Interviewer: A tyrosine sits amid the site on this target, a sulfurtransferase from a Flammeovirgaceae bacterium. These are the sequences.

Target: MKEIQDLIKSGSIIIDVRSNEEFREGHVSSSVNIPLNEVVNRIDEFKSIEQPFLLCCLSGHRSEQASEYLQSMNIECVNAGGWQQLQSWLSDHSD

Starting binder: MREILRQAIEFGRRVKEEGPDLSEEEILTKVNLFIGKKLFKNGVKDDEELKRKAKELLEITKKALNQ

Co-folded model of the target and the binder:
């Protein structure tokens, strides 16, 4: 949790691995959507993102799968868990 | 590639056994991640080659899991 807070403060990019439909219904406003089932096929996009970056989803399970995969590919990223908790934290600390 | 394919099919069957309520999409997503990791570990470093081989192996595995 402190690592996640430090990364957010440094301006790290947030990737939401939920479905496009879930993302459209509500998401962290600064986040980018790359659904979990597209991660393997879109690996080049992850390599172009400034590392380390944060991953989120609904409850943290999908973002854990994504982070484990990307880390195995030597890409620095961190599982930030659920997007709503992350959004709440950002709202409290953006001011 | 044959060994990675065998491992992917075995992994997919294990995922189905351990999570009988998982959808086909959820199972295949887990298998896709497994395949990508195995290809990378086995020397497939070019992004376009990895994407192409992963897609191919995933489709074969999908068919095997539906038998």
């Amino acid at each position: 949790m402190k690592e996640i807070q430090d990364l957010i403060k440094s301006g790290s990019i947030i990737i939401d691995v939920r479905s496009n439909e879930e993302f459209r219904e509500g998401h962290v406003s600064s986040s980018v959507n790359i659904p979990l089932n597209e991660v393997v096929n879109r690996i080049d996009e992850f390599k172009s993102i400034e590392q380390p970056f944060l991953l989120c989803c609904l409850s943290g399970h999908r973002s854990e799968q994504a982070s484990e995969y990307l880390q195995s590919m030597n890409i620095e990223c961190v599982n930030a868990g659920g997007w709503q908790q992350l959004q709440s934290w950002l709202s409290d600390h953006s001011d | 590639m044959r060994e990675i394919l065998r491992q992917a099919i075995e992994f997919g069957r294990r995922v189905k056994e351990e999570g009988p309520d998982l959808s086909e999409e959820e199972i295949l997503t887990k298998v896709n991640l497994f395949i990508g990791k195995k290809l990378f570990k086995n020397g497939v470093k070019d992004d376009e080659e990895l994407k192409r081989k992963a897609k191919e192996l995933l489709e074969i595995t999908k068919k095997a899991l539906n038998q």

How do they meet?

Designer: That tyrosine, target Y69, lies against L33 and K37 of the binder's second helix. The same helix covers target L36, N37, V40 and M73, while the third offers salt bridges to target D44 and K47. All structures and binding outcomes here come from prediction, not measurement.

Interviewer: Is N32M+K37F likely to hurt the interaction?

Designer: Yes, the predicted harm is large. Binder N32 rested on target V40, and K37 on target Y69 and S72. With both polar side chains made hydrophobic, the binder has no reliable placement, and the blame cannot be divided.

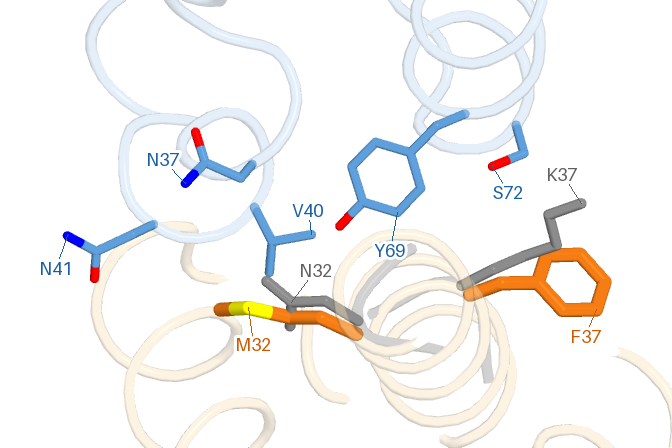
N32M+K37F laid onto the earlier pose near target V40, Y69 and S72, with old side chains gray, new ones orange and target residues blue. In every panel, a dashed line is a polar contact in that particular model; the text follows the consensus of the predictions, so the two can differ.

Interviewer: Rank N32H against the running best, still the starting design.

Designer: The variant appears stronger in the prediction and becomes the running best. Histidine touches target V40, as asparagine did. Its flat ring may cover the valine better while staying polar, though the contacts alone don't explain the gain.

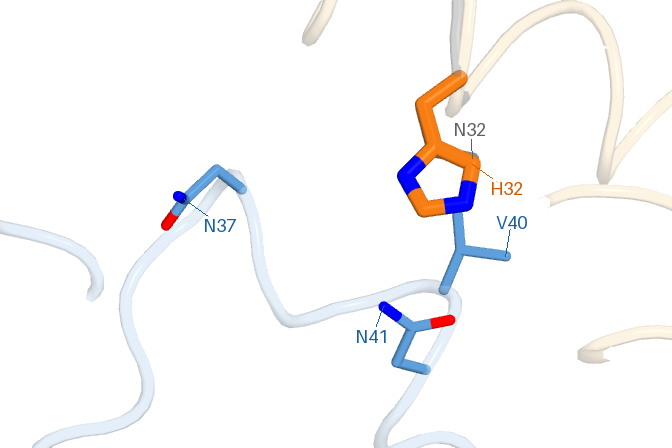
N32H beside target N37, V40 and N41.

Interviewer: Does E25Q+A54L give the target a stronger partner?

Designer: No, a much weaker one is predicted, with no dependable pose. Binder E25 only grazed target N37, and A54, on the third helix, grazed target V40. Leucine may crowd that spot, but the lost charge could also matter.

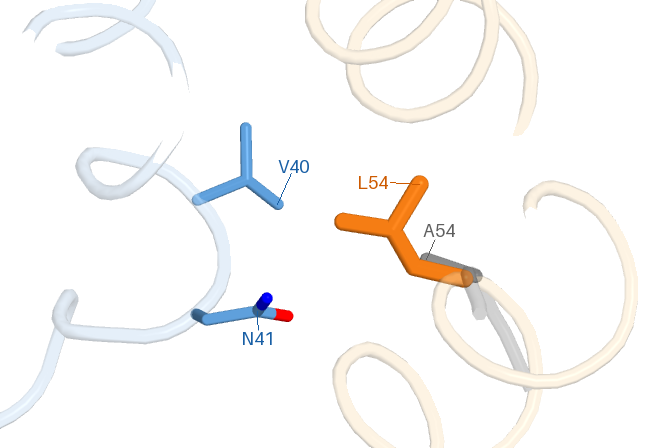
A54L near target V40 and N41.

Interviewer: Would H32N+K37E be a stronger or a weaker candidate?

Designer: Far weaker, the prediction suggests, although the two positions still touch target V40, Y69 and S72. Giving up histidine undoes the earlier gain. Reversing the charge at binder position 37 may add to the cost, but this step doesn't isolate it.

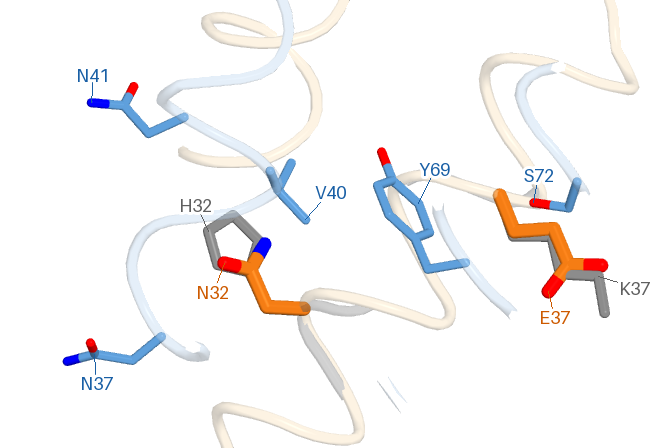
H32N+K37E with target V40, Y69 and S72.

Interviewer: Describe how G36W+K37L binds compared with the running best.

Designer: It is expected to bind far more weakly, and finds no settled position. Binder G36 just brushed target Y69, so tryptophan may have no room there. Leucine also removes the long, charged side chain that lay along target Y69 and S72.

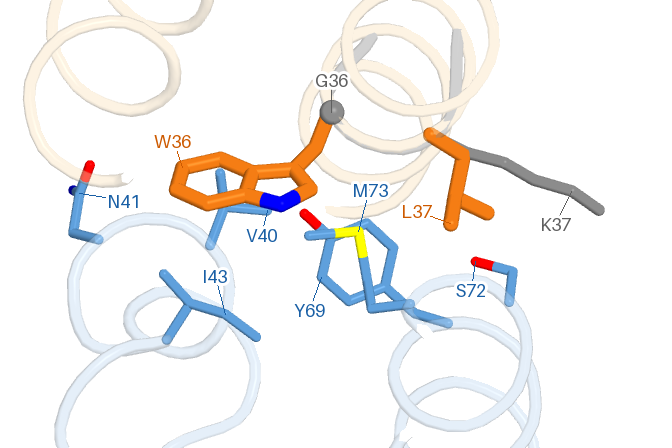
G36W+K37L laid onto the earlier pose near target V40, Y69, S72 and M73.

Interviewer: Before I put F11Y on the order sheet, does it hurt binding?

Designer: No, it is predicted to be essentially neutral. This position is on the binder's first helix, and neither ring makes lasting contact with the target. The running best keeps phenylalanine.

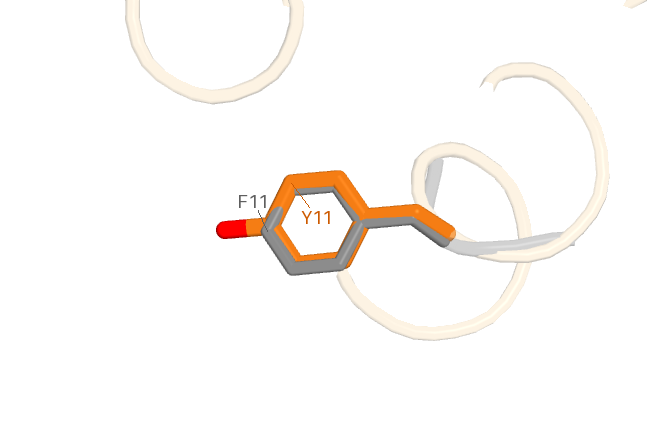
F11Y, with no target residue close enough to be drawn.

Interviewer: Is H32W likely to hurt?

Designer: Yes, badly, according to the prediction. Tryptophan keeps target V40 and reaches N41, and binder L50 gains contact with target M73. Extra contacts evidently need not help; perhaps the double ring disturbs a fit that histidine's smaller ring allows.

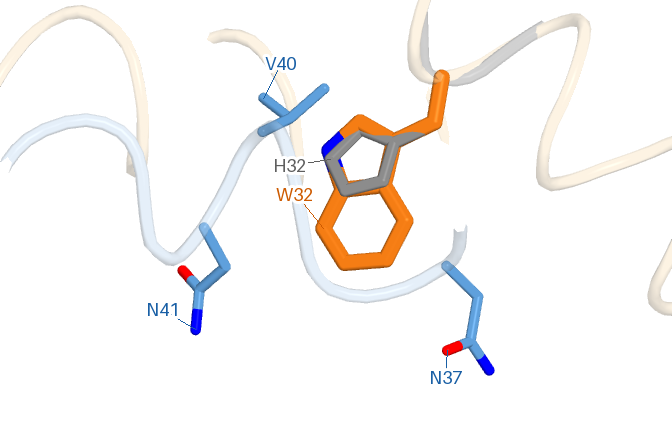
H32W beside target N37, V40 and N41.

Interviewer: Which binds more strongly, H32L+L33W or the running best?

Designer: The running best, by a wide computed margin. Binder L33 nestled among target L36, V39 and Y69, where tryptophan may be too bulky. The histidine on target V40 goes too, so either change could explain why the placement becomes uncertain.

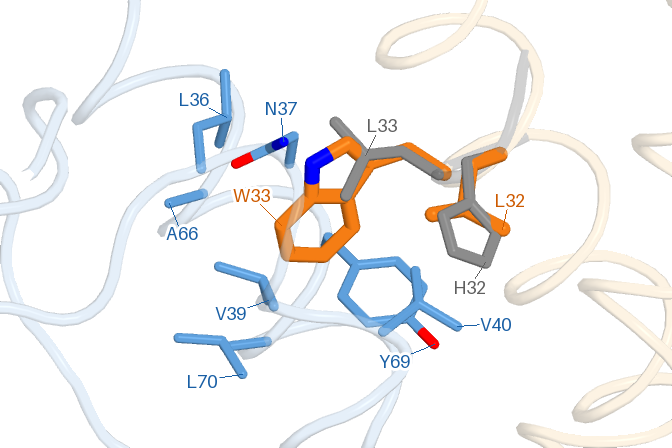
H32L+L33W laid onto the earlier pose near target L36, V39, V40 and Y69.

Interviewer: Does G36L make a stronger partner?

Designer: No, a far weaker one in the prediction, without a trustworthy pose. This change stands alone, so it says more. Glycine probably lets the binder's second helix approach target Y69 closely, and leucine gets in the way.

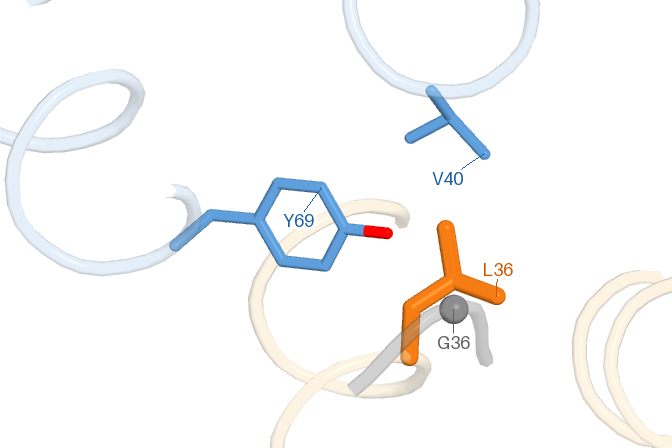
G36L near target V40 and Y69.

Interviewer: Is L33Y+A54G a stronger or a weaker candidate?

Designer: Much weaker, as modelled. Tyrosine keeps leucine's contacts, adds target V40, Q65 and A66, and hydrogen-bonds to the backbone of target L36. Binder L50 also reaches target M73. But binder K30 loses its hydrogen bond to target Q65, K37 leaves target S72, and D47 leaves target I43. Glycine drops the light touch on target V40 and may loosen the third helix. Either change could be responsible.

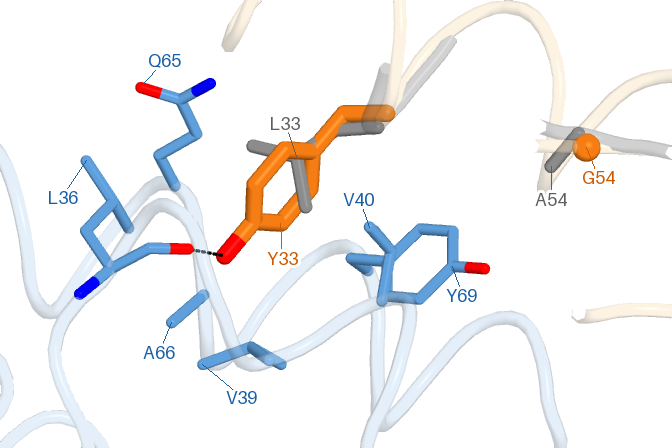
L33Y+A54G among target L36, V39, V40, Q65, A66 and Y69.

Interviewer: How does H32R+F40Y bind by comparison?

Designer: Far more weakly, it is predicted, with no clear binding arrangement. Binder F40 lay on target M73, a natural pairing of ring and methionine, and now carries a hydroxyl. Meanwhile a long, charged arginine replaces the histidine against hydrophobic target V40. Their effects can't be separated.

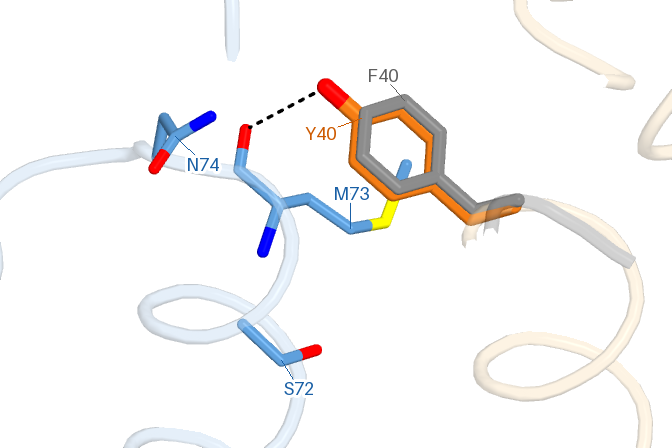
F40Y near target S72, M73 and N74.

Interviewer: Before I order L33F, does binding suffer?

Designer: No, predicted binding is about the same, so leucine stays. Phenylalanine keeps target L36, V39 and Y69 and adds V40 and Q65, while binder K51 gains target I43. Against that, binder T29 leaves target N37, K37 leaves target Y69, and K51 loses its hydrogen bond to the target N41 backbone. Gains and losses seem to cancel.

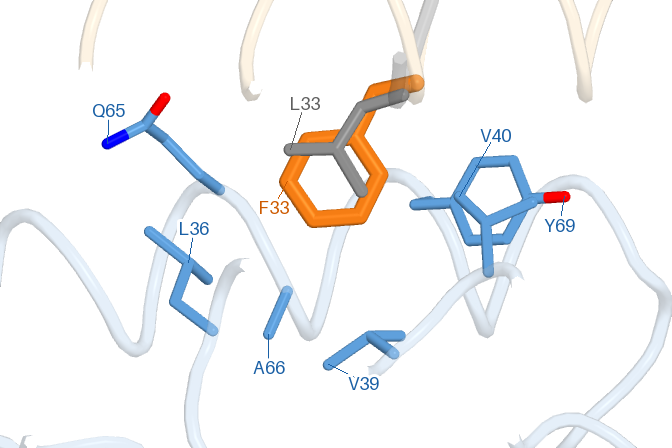
L33F among target L36, V39, V40, Q65 and Y69.

Interviewer: Is E25L+K37H likely to hurt?

Designer: Yes, it likely weakens binding, though less drastically than the other setbacks. Leucine sits more fully against target N37 than glutamate did. Histidine keeps target Y69 and hydrogen-bonds to S72, but binder K30 loses its bond to target Q65. Which change costs more is unclear.

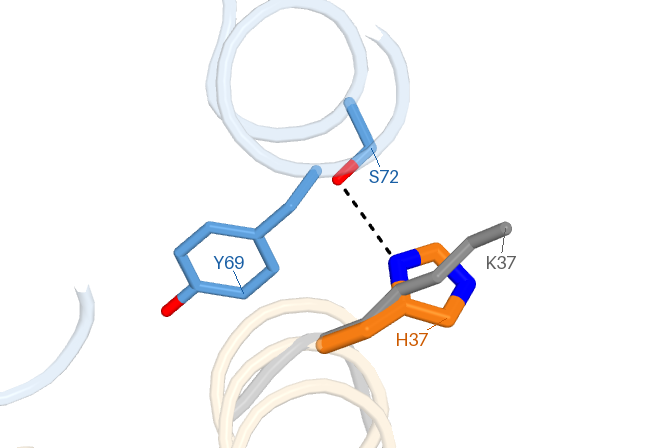
K37H beside target Y69 and S72.

Interviewer: Rank K37I against the running best.

Designer: The running best is predicted to bind far more strongly; the variant has no convincing pose. Lysine can lay its flexible chain along target Y69 and S72 and leave its charge in water. Isoleucine is shorter, branched and uncharged. Lysine's reach and charge may both matter, which fits the other replacements here.

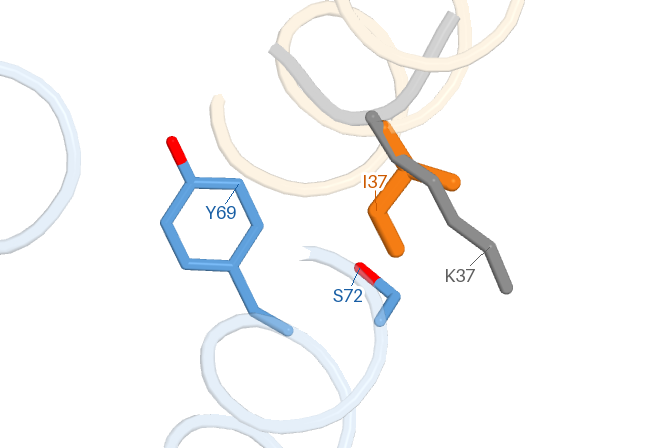
K37I beside target Y69 and S72.

Interviewer: Does K51Y+A54L offer a stronger partner?

Designer: No, a far weaker one is expected, and its position is unresolved. Binder K51 formed a salt bridge with target D44 and a hydrogen bond to the target N41 backbone. Tyrosine cannot supply that charge. However, A54L, beside target V40, appeared in another poor pair and may itself be the problem.

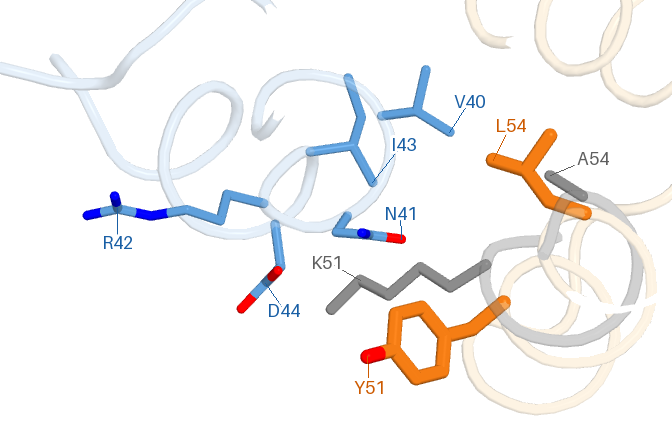
K51Y+A54L laid onto the earlier pose near target V40, N41 and D44.

Interviewer: Would F11Y+L50Y be stronger or weaker?

Designer: Stronger, the prediction suggests, and both changes enter the running best. Binder L50, on the third helix, only skimmed target V40, Y69 and M73. Tyrosine settles against target V40, I43 and M73 and hydrogen-bonds to Y69. That apparently outweighs losing the hydrogen bonds from binder K30 to target Q65 and K51 to target N41, and D47's contact with target I43. F11Y was neutral alone and still makes no steady contact, so L50Y probably earns the credit.

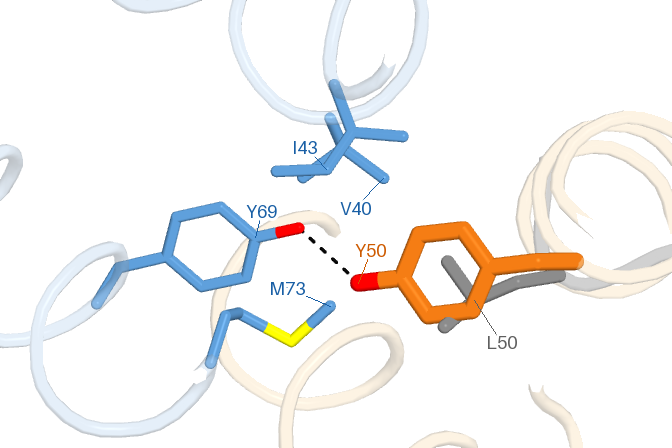
L50Y among target V40, I43, Y69 and M73.

Interviewer: Which design comes out best overall?

Designer: The one carrying F11Y+N32H+L50Y, predicted to bind far better than the start, with a confidently modelled interface.

Final binder: MREILRQAIEYGRRVKEEGPDLSEEEILTKVHLFIGKKLFKNGVKDDEEYKRKAKELLEITKKALNQ

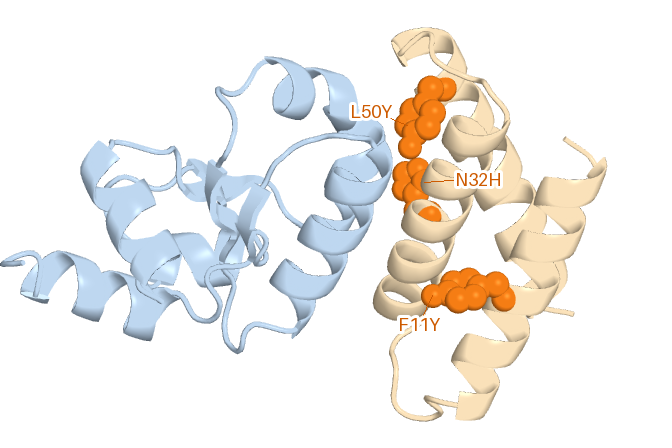
The final complex, with the target pale blue, the binder pale orange and side chains that differ from the start as orange spheres.

Interviewer: What does this target want from a binder?

Designer: The predictions favor close coverage of the patch around target V40, Y69 and M73. On the binder, that means histidine at 32, leucine or phenylalanine at 33, and tyrosine at 50, combining a hydrophobic ring with a hydrogen bond. They also favor glycine at 36 and lysine at 37, both beside target Y69.

Around that center, the best model has binder F40 on target M73, T29 on target L36, and E25 hydrogen-bonded to target N37. Salt bridges join binder D47 to target K47 and binder K51 to target D44. None of these binder residues is changed alone, so their individual worth is uncertain.

The clearest things to avoid are tryptophan at binder position 32, leucine at 36 and isoleucine at 37. Replacing A54 also looks risky, though that evidence comes only from paired changes.